Engineer: The target is a DUF1048 domain-containing protein from Bacillota, possibly just one domain of it, and the binder is a 67-residue minibinder.

Target: MFKWYKKYREEKRDYKLYKKRIAALPEDYKTAMKAIETYLWNFAKGAGMFEILKNVLEMFENAAADNLELKAVIGDDLAEFADNLLNEYPEETWMDKQRTKLRDSIK

Starting binder: MSVENMSKSELVKFAVRLIRSQAKNVNPEEVLEFVLKSSPEEIYESLFKMGLSPFTIYILIKIKRMQ

Where does it sit?

Analyst: On a mostly helical surface, where the target's hydrophobic Met59, Leu68, Val73 and Phe81 lie among polar residues such as Asn55, Glu58 and Asp66. All structures, and all verdicts on whether a substitution helps binding, are computed rather than measured.

Engineer: The first round is M1E. The binder's Met1 only grazes the target's Glu51 and Asn55.

Analyst: The model finds binding about as likely as before, though it cannot place the variant confidently. This loop residue probably contributes little, and methionine stays.

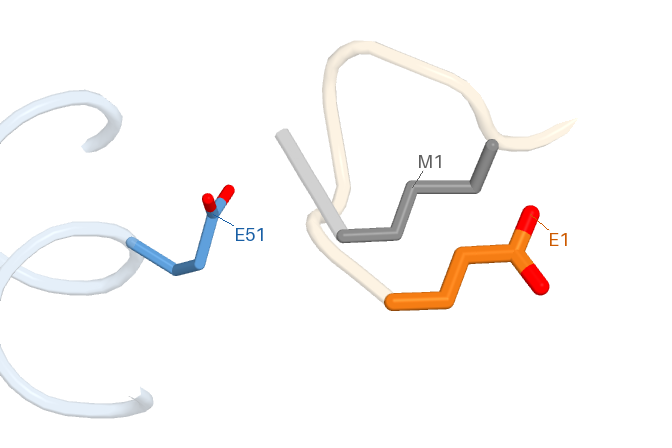
M1E near the target's Glu51, with the old side chain gray, the new one orange and target residues blue. These views use one predicted model apiece and draw its polar contacts as dashes; a bond that most other predictions lack is treated as absent in the text.

Engineer: What about F55L? Phe55, in binder helix 4, rests against the target's Asn55 and Tyr89.

Analyst: Predicted binding becomes less likely. No reliable pose emerges, but leucine may be unable to replace the ring's broad, flat surface.

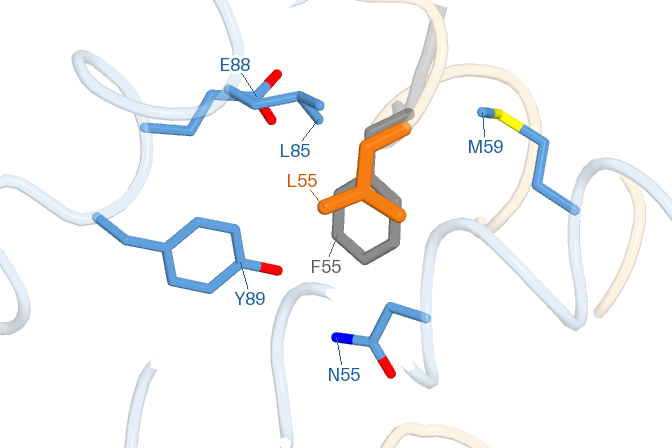
F55L with the target's Asn55, Met59, Leu85, Glu88 and Tyr89.

Engineer: K62Y changes the binder's Lys62, which forms a salt bridge with the target's Glu58.

Analyst: That variant is less likely to bind, by the model. Its placement is uncertain, though losing the positive charge beside a carboxylate is a plausible cause.

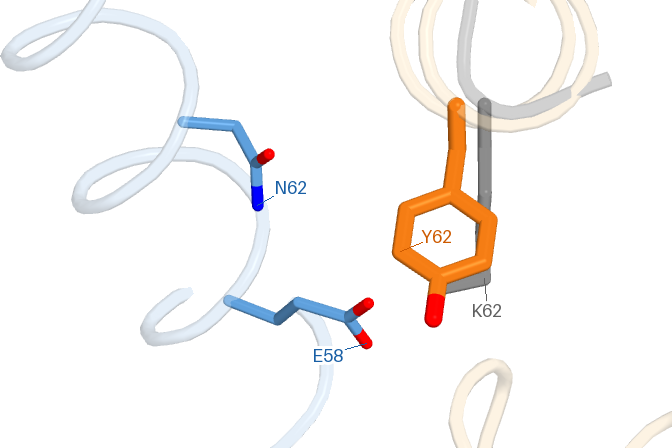
K62Y laid onto the earlier pose, with the target's Glu58 and Asn62.

Engineer: And Y44S? Tyr44, in binder helix 3, lies against the target's Leu68 and Val73.

Analyst: The predicted chance of binding falls. There is no dependable pose, but little serine presumably leaves those hydrophobic side chains uncovered.

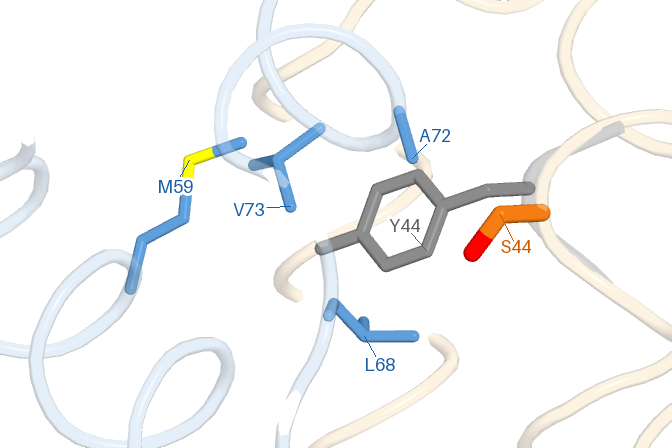
Y44S laid onto the earlier pose, with the target's Met59, Leu68, Ala72 and Val73.

Engineer: In binder helix 1, Arg17 leans on the target's Pro90. What does R17Y do?

Analyst: It makes binding less likely in the model, and the pose is unresolved. A bulky, rigid tyrosine may fit poorly here.

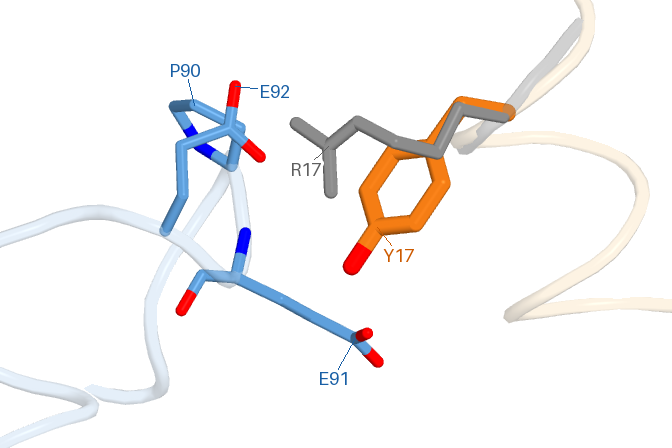
R17Y laid onto the earlier pose, with the target's Pro90, Glu91 and Glu92.

Engineer: Y44L returns to the binder's Tyr44 and its contact with the target's Leu68 and Val73.

Analyst: The model rates it less likely to bind and offers no trustworthy pose. Since leucine and serine both fall short, the patch seems to need tyrosine's reach or shape beyond simple hydrophobicity.

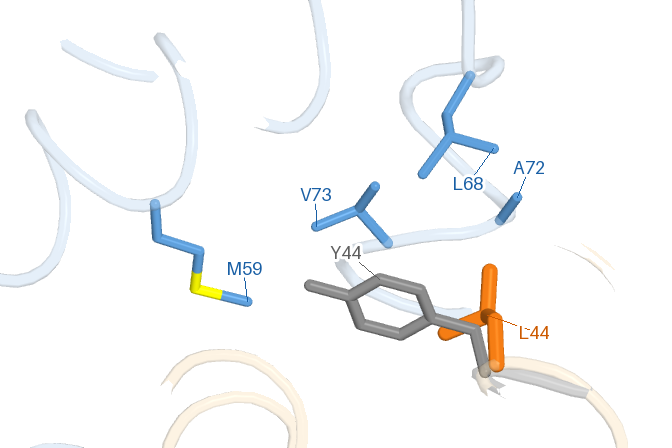
Y44L laid onto the earlier pose, with the target's Met59, Leu68, Ala72 and Val73.

Engineer: How about R17H, again replacing the binder arginine that touches the target's Pro90?

Analyst: The predicted likelihood hardly moves, so arginine stays. His17 makes no lasting contact. Meanwhile the binder's Val3 gains packing and a backbone hydrogen bond with the target's Tyr89, and its Glu4 nears the like-charged target Glu51. The Pro90 contact looks dispensable, so tyrosine's trouble may be its own bulk.

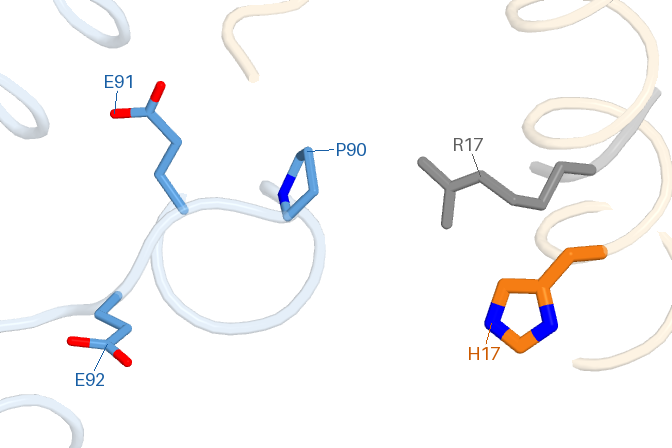
R17H with the target's Pro90, Glu91 and Glu92.

Engineer: Next is R65Q. The binder's Arg65 hydrogen-bonds to the target's Asn62 and forms a salt bridge with its Asp66.

Analyst: Binding is less likely, by the model. With no firm pose I can only infer that shorter, neutral glutamine misses the charge pairing.

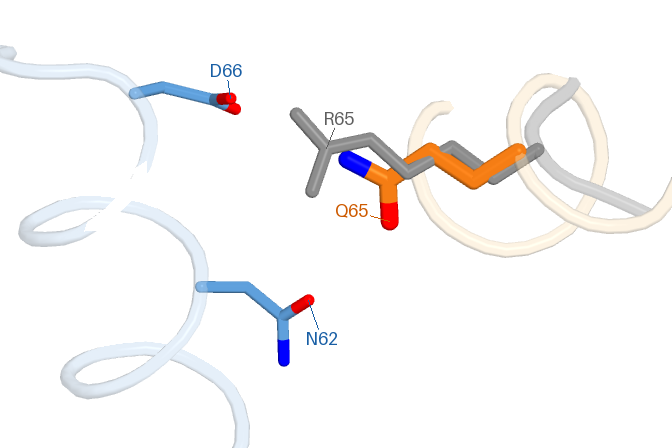
R65Q laid onto the earlier pose, with the target's Asn62 and Asp66.

Engineer: E4K reverses a charge. The binder's Glu4 pairs with the target's Arg21 but also presses against its negative Glu58.

Analyst: The prediction is essentially level, with an uncertain pose, and glutamate stays. Between oppositely charged neighbours, either charge may trade an attraction for a repulsion.

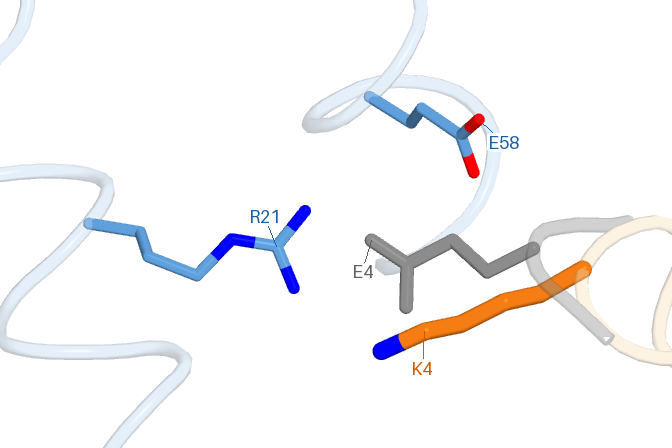
E4K with the target's Arg21 and Glu58.

Engineer: What of F14E? Phe14, in binder helix 1, sits against the target's Pro90.

Analyst: This design is more likely to bind, by the model, and becomes the best design so far. Glu14 hydrogen-bonds to the target's Tyr89, and the binder's Met1 gains a backbone hydrogen bond with the target's Asn55. A carboxylate is a good partner for a tyrosine hydroxyl, which may be worth more than the proline contact.

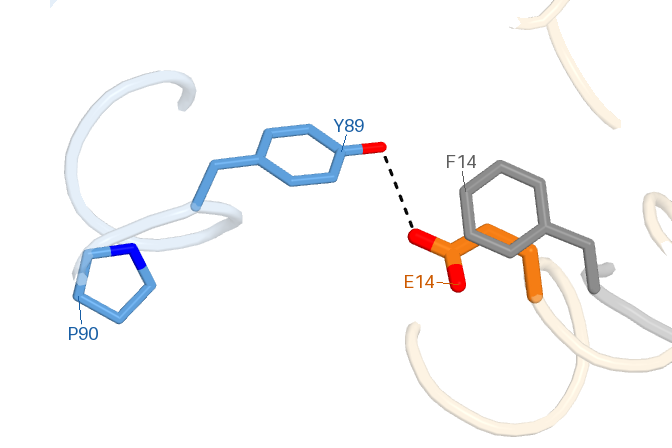
F14E with the target's Tyr89 and Pro90.

Engineer: On that design comes S21L, in the same helix. The binder's Ser21 has no consistent target contact.

Analyst: The modelled chance of binding rises, making F14E+S21L the best design so far. Leu21 merely brushes the target's Asn87 and Glu88. The binder's Glu14 now also packs against the target's Tyr89, while the Met1 hydrogen bond disappears. These contacts hardly explain the gain; leucine might steady the helix.

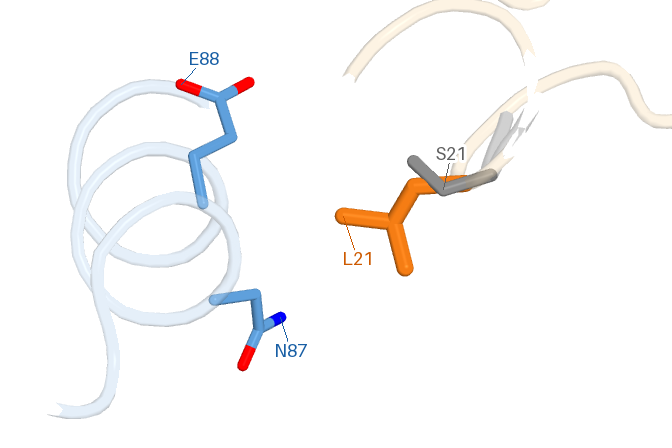
S21L with the target's Asn87 and Glu88.

Engineer: Then F48Q. Phe48, in binder helix 3, now nestles against the target's Val73 and Ile74.

Analyst: The model makes it far more likely to bind, so F14E+S21L+F48Q is the best design so far. Gln48 hydrogen-bonds to the backbone of the target's Ala72 and Val73. The binder's Pro54 gains contact with the target's Val73, and its Phe55 with Met59, though its Arg65 loses the bond to the target's Asn62. Glutamine probably satisfies backbone groups that a phenyl ring cannot, and may let helix 4 settle closer.

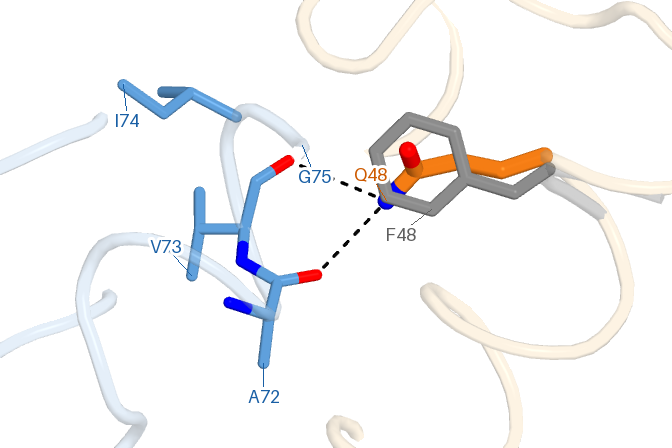
F48Q with the target's Ala72, Val73, Ile74 and Gly75.

Engineer: K62R keeps the charge of the binder's Lys62, which pairs with the target's Glu58.

Analyst: Predicted binding is less likely. Arg62 retains the salt bridge, but the binder's Phe55 loses the target's Met59. Charge alone seems insufficient: arginine, like tyrosine, may be too bulky here.

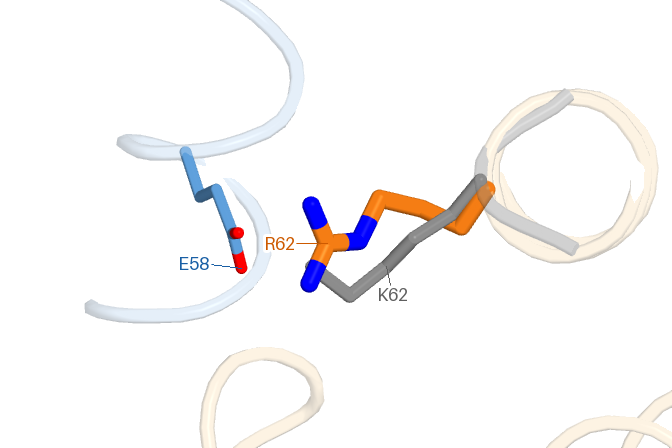
K62R with the target's Glu58.

Engineer: And P54K? Pro54, in binder helix 4, tucks against the target's Val73, Ile74 and Phe81.

Analyst: That is far less likely to bind, by the model. Lys54 touches the same residues and the binder's Glu4 picks up packing with the target's Glu58, but the binder's Pro40, Glu41 and Tyr44 lose their contacts with the target's Asp66 or Leu68. A long, charged side chain in this hydrophobic spot may pry helix 3 away.

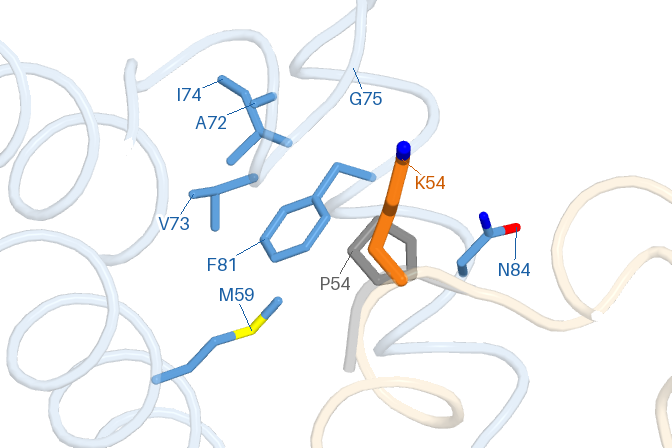
P54K with the target's Met59, Ala72, Val73, Ile74, Gly75, Phe81 and Asn84.

Engineer: Consider Y58E. The binder's Tyr58 hydrogen-bonds to the target's Glu58 and Asn62, and packs against both and Met59.

Analyst: Binding becomes much less likely in the model, with no convincing pose. The substitution removes the ring and probably sets a negative charge against the target's Glu58.

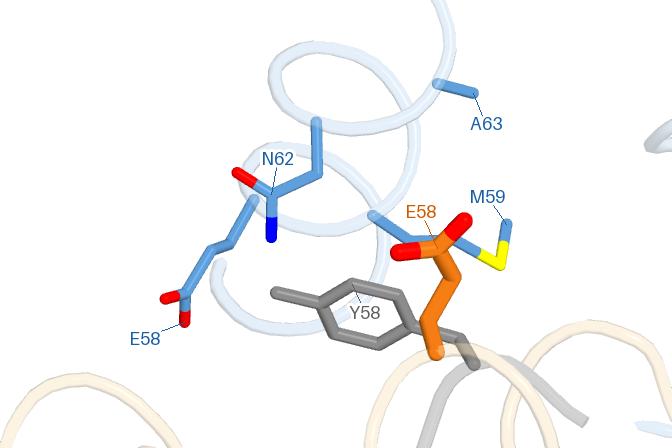
Y58E with the target's Glu58, Met59, Asn62 and Ala63.

Engineer: V3L alters the binder's loop residue Val3, which touches the target's Asn55 and hydrogen-bonds to it through the backbone.

Analyst: The model sees little difference, and valine stays. Leu3 keeps both interactions, perhaps because a backbone bond depends little on the side chain. The binder's Glu4 loses its salt bridge with the target's Arg21, and its Phe55 loses Met59, at no evident net cost.

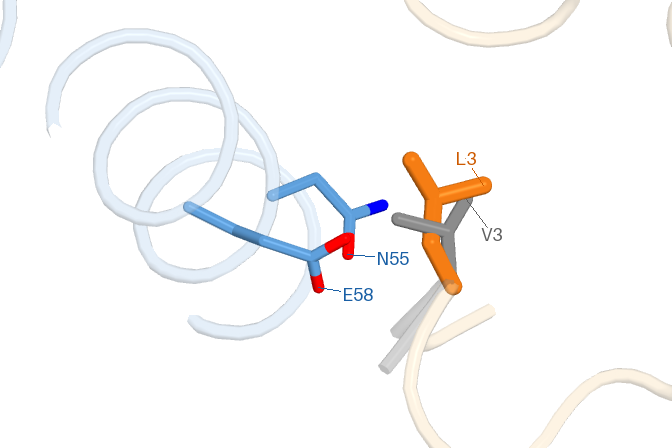
V3L with the target's Asn55 and Glu58.

Engineer: What about F55M? The binder's Phe55 now contacts the target's Asn55, Met59, Leu85 and Tyr89.

Analyst: The predicted chance of binding drops sharply. Met55 keeps most of those neighbours but trades the target's Met59 for Glu88, and the binder's Glu14 loses its hold on the target's Tyr89. The binder's Ser2 bonds differently to the target's Glu51, while its Pro54 and Tyr58 newly touch the target's Asn84 and Asn55, respectively. Taken with leucine's result, this suggests a rigid ring holds the region in place.

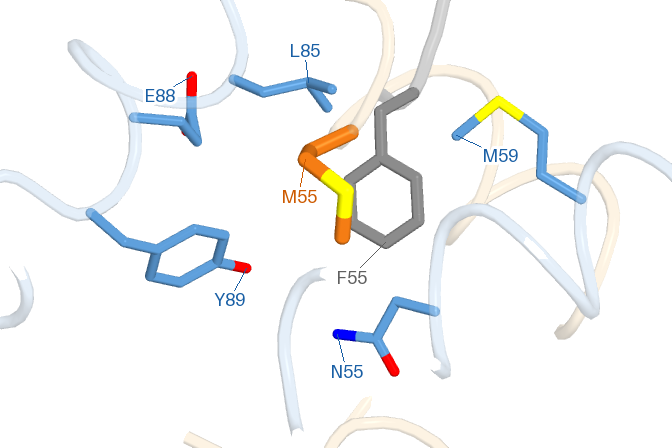
F55M with the target's Asn55, Met59, Leu85, Glu88 and Tyr89.

Engineer: Which design is best overall?

Analyst: F14E+S21L+F48Q, which the model finds far more likely to bind than the start, with a confidently predicted interface.

Final binder: MSVENMSKSELVKEAVRLIRLQAKNVNPEEVLEFVLKSSPEEIYESLQKMGLSPFTIYILIKIKRMQ

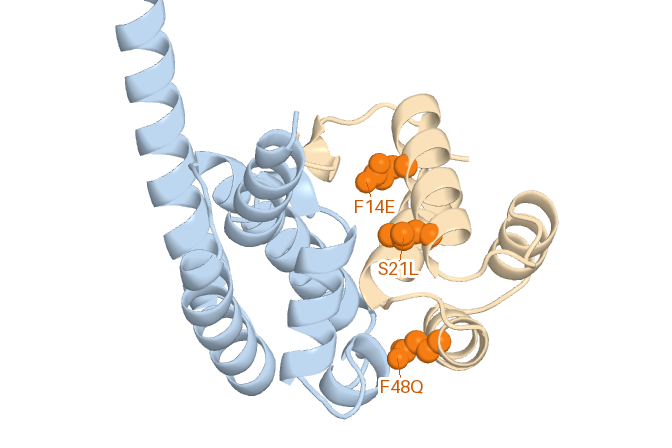
The whole final complex, with the target pale blue, the binder pale orange and the substituted side chains as orange spheres.

Engineer: So what does this target want from a binder?

Analyst: The predictions favor aromatic binder residues Tyr44, Phe55 and Tyr58 around the target's Met59, and compact Pro54 against its Val73, Ile74 and Phe81. They favor binder Lys62 and Arg65 opposite the target's Glu58 and Asp66. They also favor hydrogen-bonding side chains in place of two binder phenylalanines: Glu14 for the target's Tyr89 and, above all, Gln48 for the backbone of its Ala72 and Val73. Binder Leu21 helps for unclear reasons, and positions 1, 3 and 4 look tolerant.

On the binder, the predictions argue against removing the rings at 44, 55 or 58, putting lysine at 54, neutralizing 65, enlarging 62 even with its charge intact, or placing tyrosine at 17.